# Design review: a helical minibinder against PhnH

The site on the phosphonate C-P lyase system protein PhnH, from Hyphomicrobiales, posed a problem of mixed chemistry. Its helices presented leucine and phenylalanine side chains, while nearby loops carried aspartates, arginines and prolines. A binder had to cover the nonpolar surface while leaving the charged groups either water or a suitable partner.

Target sequence: MESAILEGAFAAPVFDSQAAFRAILAALAEPGTAHRLPASAPPAPLSPTAGSIALSLCDHETPVAIDPAFRAAAPWITFHTGAPVTDDRTAARFAFLSGLDTIPPGFGVGDDLYPDRSATLVAPIRLEGRRMTLSGPGIDGTRTIAASFTDAFLDGWAANRALFPRGLDLILVDEISGAVLALPRTTEVTCTSR

Starting minibinder, 84 residues: MEKEEKEEKIKETYKSFPFVPSKAVIMLLMKLSKKNRLKALSKLSKEELEELIEDMDKLRKEGEISEKFEKLYEDAKKVYEEKQ

Backbone model:
């Protein structure tokens, strides 16, 4: 087994994995707030923060889809988490995306009886650009963030929100700063400059 | 209970849920193995666990829920009761 696959997990596994869980749960409870996770060192180009999300959330019960740019990290994820890597988007519980110009097709959105049978997409974003107004559960009134969402993404997200109680959830990573924020399926995102 | 009535009750249960912030947390926790959801739950405060359990109680009382939801509920109550 290559030595790069055996290394790069959390430096203090118990402490770091629990700190990562705390940050992820807080991000979901208060959508659009920025959080930091302990870093990991996955095979490039998967980011340290995305690697930490994988180490925290993925296991043998959660199939993972991985964009082709991250194929070097697939054996690393499986070794450290036990998660099977799948090419079948409908089976993926978590997905690690290399971009978010649109909501990618083919991932499971759950059904009205089992909305938890849906994918959580981990994707890059820049927390700069146009002002976005967020609202929904976990937000008192509205919250404003700067984000690099495209118009195609905003259209797809509105369509995703309309599926409620089904839908996709997002964990977004600013790969420059390491900031993490979440967009659960219940969070509305609008852009006044559209 | 007929299939349509069961499904409508479940849909009503999930629709009422958007008014609590815990739904996104519950959805994530149900995706995790028992080991990982216990790790995640252990980092919640007693107050956060109480809020989570109250939200889950509302869903349990309103209709049909999955075996995975029940296992999460049992784990959350256990972690809550072990906190001082």

Every structure and binding outcome here came from computation rather than experiment. Each candidate carried one swap in the binder and was compared with the incumbent, the best design up to that point.

## 1. Ala24 to Phe

The predicted affinity for Ala24 to Phe showed a decline from the starting design. In binder helix 2, alanine had rested against target Leu28 and Pro184. Phenylalanine kept target Pro184 and reached Arg185 and Thr186, but left Leu28. Binder Met27 also lost contact with target Asp116, and binder Lys31 lost its backbone hydrogen bond to target Arg93. The ring probably needed enough room to unseat the helix, and alanine stayed.

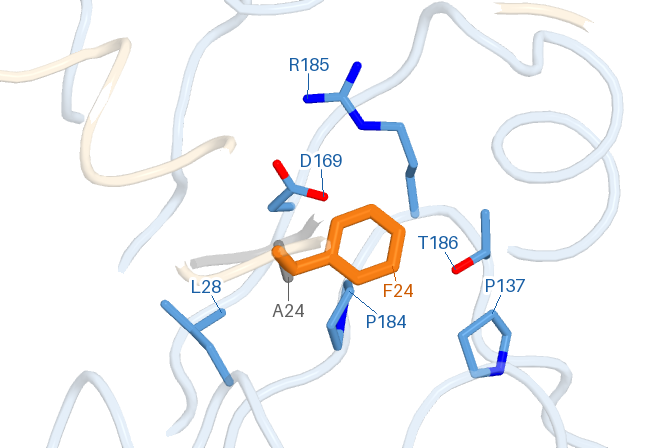
Ala24 to Phe, with the old side chain gray, the new one orange, and target residues including Leu28, Pro184, Arg185 and Thr186 blue. Here and below, any dashes link polar atoms that lie close in one sampled model; the discussion ignores those that don't recur across predictions.

## 2. Leu32 to Asp

In the model, the Leu32 to Asp candidate seemed to bind far less strongly than the incumbent. Leucine, in the loop after binder helix 2, had lain against target Leu57. The candidate could not be placed reliably on the target, so its new contacts were unknown. A likely cause was the cost of stripping water from a carboxylate beside a hydrophobic surface. The swap was dropped.

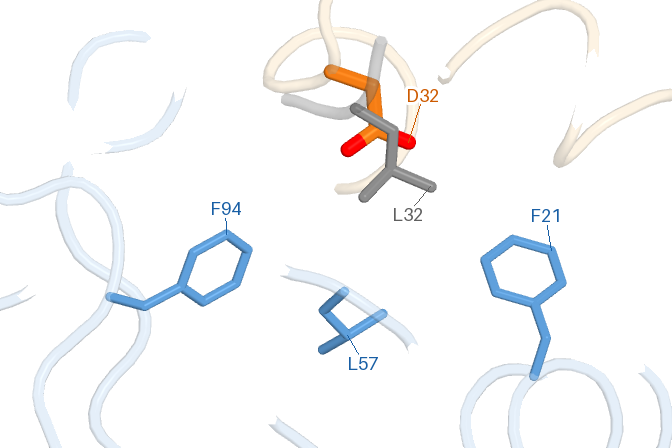
Leu32 to Asp, shown with target Phe21, Leu57 and Phe94.

## 3. Met27 to His

For Met27 to His, computed affinity held steady. Methionine in binder helix 2 had touched target Pro115 and Asp116, whereas histidine kept only the proline. The aspartate contact apparently added little from this position, and the incumbent stood.

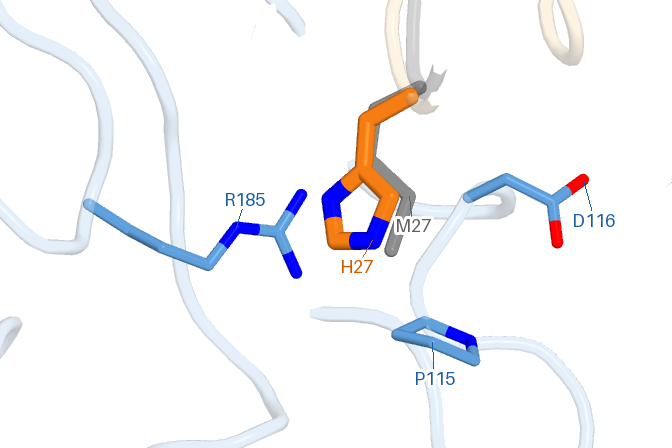
Met27 to His, shown with target Pro115, Asp116 and Arg185.

## 4. Glu7 to Thr

Against the incumbent, Glu7 to Thr tied on predicted affinity. Glutamate in binder helix 1 had leaned on target Leu113, while the shorter threonine only grazed that residue and Asp112. The tie suggested that this packing was dispensable, though it gave no reason to adopt the swap.

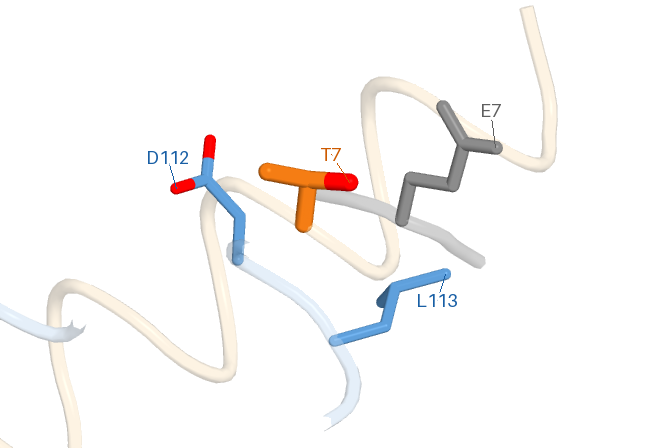
Glu7 to Thr, shown with target Asp112 and Leu113.

## 5. Ala40 to Tyr

With Ala40 to Tyr included, the binder was expected to track the incumbent closely. Both side chains met target Phe21 from binder helix 3, and tyrosine added hydrogen bonds to the backbone and side chain of target Ser56. Those bonds may merely have replaced bonds to water. Alanine was retained.

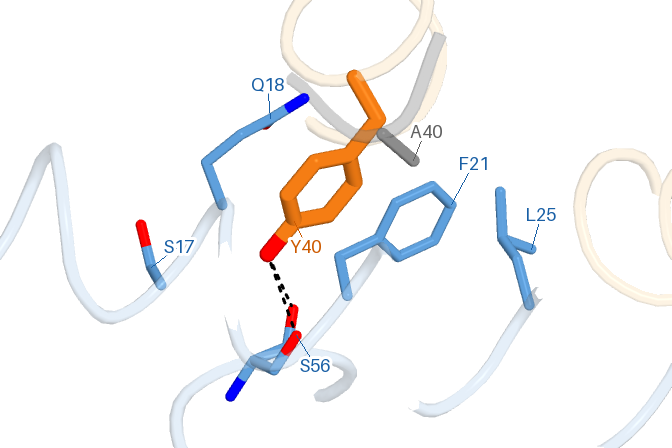
Ala40 to Tyr, with target residues including Phe21, Leu25 and Ser56.

## 6. Lys43 to Val

The affinity prediction for Lys43 to Val was a large improvement over the incumbent. Lysine in binder helix 3 had lain along target Gln18 and Arg22. Valine kept both contacts, added target Phe21, and made a hydrogen bond from its backbone to target Arg22.

A compact hydrophobic group plausibly suited the aromatic ring, and removing a positive charge beside an arginine may also have helped. The swap did not separate these effects. This candidate became the incumbent, and Val43 was carried forward.

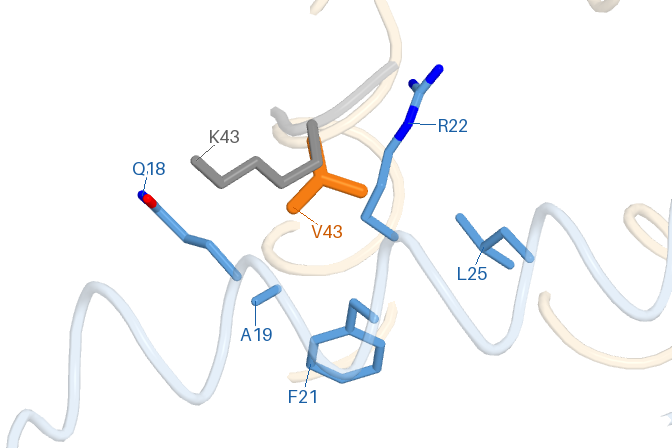
Lys43 to Val, with target residues including Gln18, Phe21 and Arg22.

## 7. Lys15 to Arg

As modelled, Lys15 to Arg appeared to bind about as strongly as the incumbent. Lysine in binder helix 1 had no lasting contact with the target, whereas arginine formed a salt bridge with target Asp112. Exposed ion pairs often yield little because water already stabilizes both charges, which may have applied here. The swap was not kept.

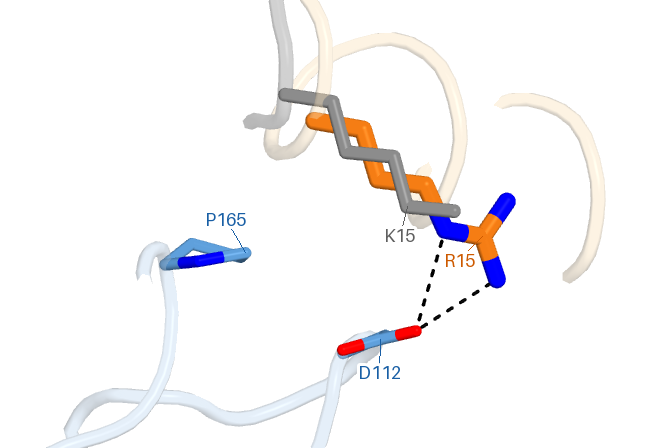
Lys15 to Arg, shown with target Asp112 and Pro165.

## 8. Leu28 to Val

For binder Leu28 to Val, predicted affinity declined. From helix 2, leucine had spanned the target's own Leu28 and Phe94. Valine, a carbon shorter, no longer reached the phenylalanine, and binder Lys31 lost its packing against target Arg93. Hydrophobicity alone seemed insufficient without the length to fill this space, so leucine remained.

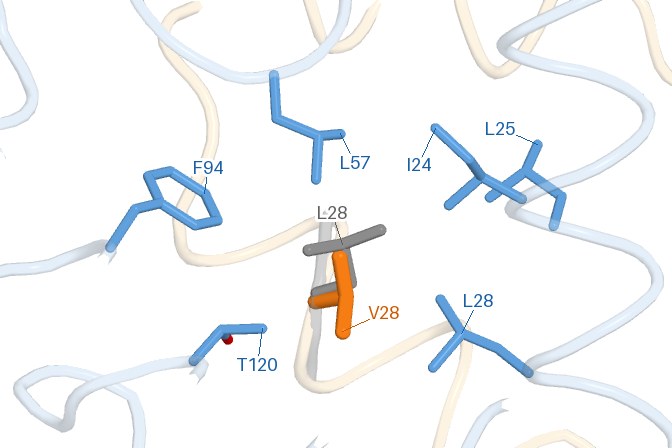
Binder Leu28 to Val, with target residues including Leu28, Leu57 and Phe94.

## 9. Ser45 to Asp

Ser45 to Asp drew level with the incumbent on computed affinity. In the loop after binder helix 3, serine and aspartate alike only brushed target Arg22. The new negative charge was presumably too loosely associated with the arginine to matter, and serine stayed.

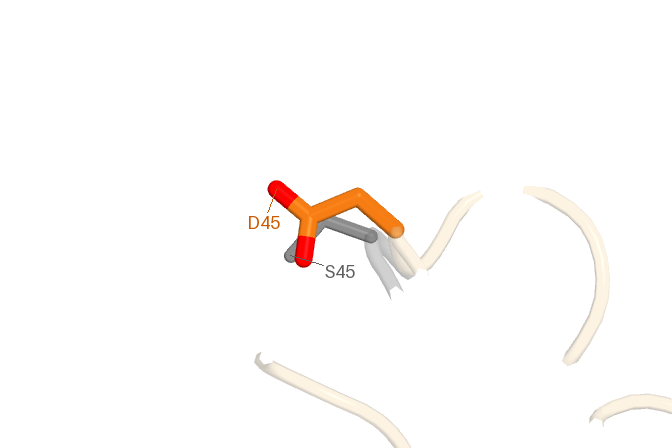
Ser45 to Asp, with no target residue near enough to be drawn.

## 10. Met27 to Glu

A binder carrying Met27 to Glu was predicted to keep pace with the incumbent, where methionine now touched target Pro115, Asp116 and Arg185. Glutamate exchanged that packing for a salt bridge with the arginine. Elsewhere, binder Asn36 traded a hydrogen bond to the backbone of target Leu57 for one to target Asp59, and binder Lys31 stopped packing against target Ser118.

Gains and losses may have cancelled, although the earlier histidine result also pointed to a tolerant position. Methionine was kept.

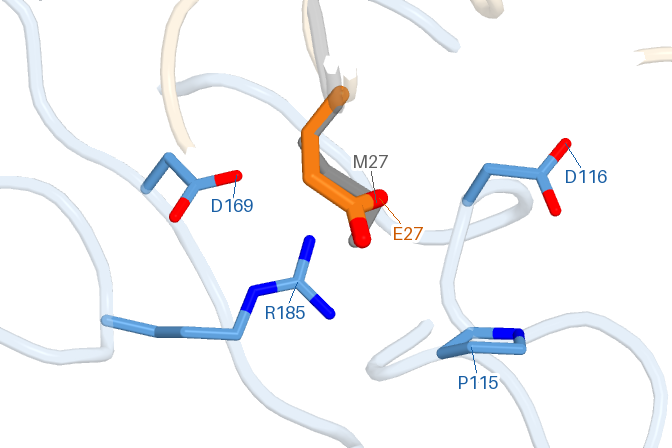
Met27 to Glu, shown with target Pro115, Asp116, Asp169 and Arg185.

## 11. Lys11 to Glu

Modelled affinity for Lys11 to Glu showed no real departure from the incumbent. Lysine in binder helix 1 had rested on target Asp112. Glutamate kept that contact despite the like charges and added target Leu113, while binder Pro21 gained contact with target Gly138. Water may have screened the repulsion, or the extra packing offset it. The incumbent was unchanged.

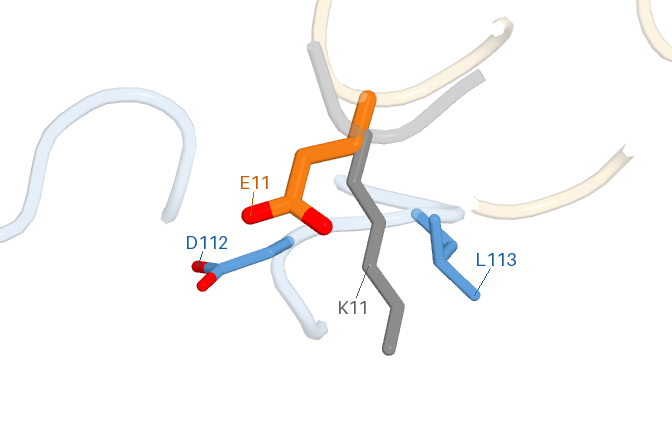
Lys11 to Glu, shown with target Asp112 and Leu113.

## 12. Asn36 to Lys

The Asn36 to Lys candidate seemed, by prediction, to bind about as tightly as the incumbent. Asparagine in binder helix 3 had touched target Phe21 and hydrogen-bonded to the target backbone at Ser56 and Leu57. Lysine bonded to that backbone at Leu55 and Ser56, and lay against target Phe21, Ser56 and Asp59. Binder Phe17 and Leu32 also picked up target Phe164 and Phe94, respectively.

Either hydrogen-bond donor apparently served, and the added contacts brought no clear benefit. Asparagine remained.

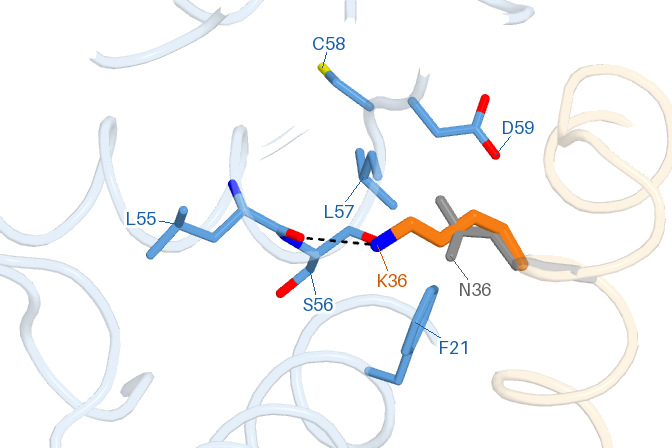
Asn36 to Lys, with target residues including Phe21, Leu55, Ser56, Leu57 and Asp59.

## 13. Lys11 to Arg

For Lys11 to Arg, expected affinity stayed about level. Arginine preserved the contact with target Asp112 and added Leu113, as glutamate had. Since opposite charges fared alike, charge seemed unimportant at this position. Lysine was retained.

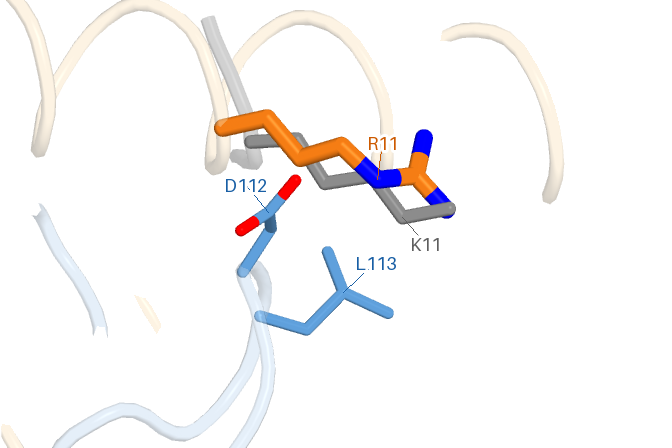
Lys11 to Arg, shown with target Asp112 and Leu113.

## 14. Lys23 to Ser

Against the incumbent, Lys23 to Ser won on predicted affinity. Lysine in binder helix 2 had only skimmed target Thr186, and serine made similarly faint contact with target Pro137 and Thr186. These contacts did not explain the gain. The candidate became the incumbent, carrying Ser23 alongside Val43.

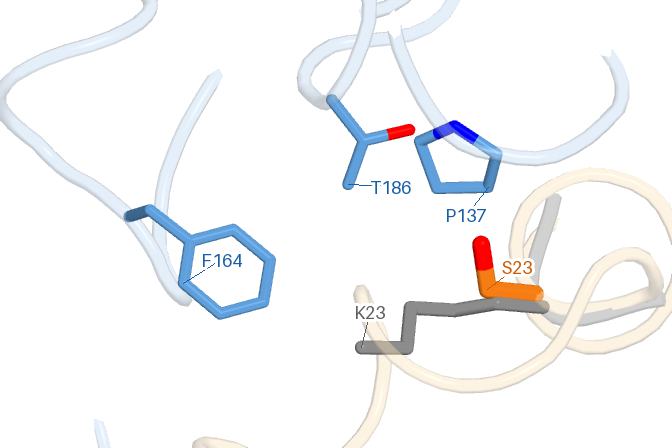
Lys23 to Ser, shown with target Pro137, Phe164 and Thr186.

## 15. Met30 to Arg

With Met30 to Arg in place, the binder was predicted to underperform the incumbent. Methionine in binder helix 2 had packed against target Asp116. Arginine kept that contact and added a salt bridge, and binder Lys68 also gained packing and a salt bridge with the same aspartate.

The contacts alone did not account for the decline, though crowding and partly dehydrating two positive groups may have cost more than the pairing returned. The swap was dropped.

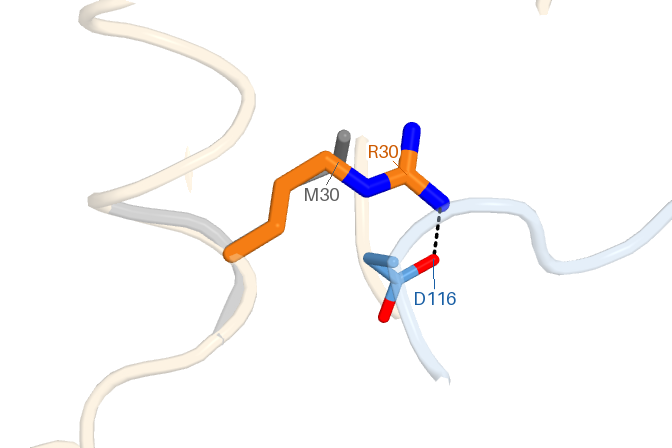
Met30 to Arg, shown with target Asp116.

## The resulting design and the target's preferences

The best design overall was candidate 14, which combined Lys43 to Val with Lys23 to Ser. It was predicted to bind far better than the start, and its interface was modelled with confidence.

Final sequence: MEKEEKEEKIKETYKSFPFVPSSAVIMLLMKLSKKNRLKALSVLSKEELEELIEDMDKLRKEGEISEKFEKLYEDAKKVYEEKQ

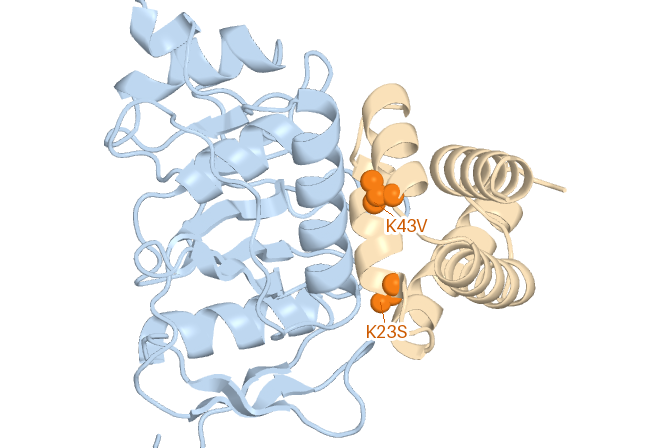
The whole final complex, with the target pale blue, the binder pale orange, and the changed side chains, Ser23 and Val43, as orange spheres.

The predictions favored a hydrophobic center with closely fitted side chains. On the binder, that meant a small Ala24 against target Leu28 and Pro184, a leucine at position 28 long enough to reach target Phe94, and a nonpolar Leu32 against target Leu57 and Phe94. They also preferred valine to lysine at binder position 43, beside target Phe21 and Arg22, and serine to lysine at position 23, for reasons that remained unclear.

Polar contacts bordered this center. Binder Lys31 paired with target Asp169 and hydrogen-bonded to target Ser118, Ala119 and Thr120, while binder Ser33 bonded to target Asp59. Neither was swapped, so their importance was untested. Binder positions 7, 11, 15, 27, 36, 40 and 45 tolerated the swaps tried, and new salt bridges or hydrogen bonds among them gave no clear predicted gain. The choices to avoid, by these predictions, were a bulky ring at binder position 24, a shorter side chain at 28, arginine at 30 and, above all, aspartate at 32.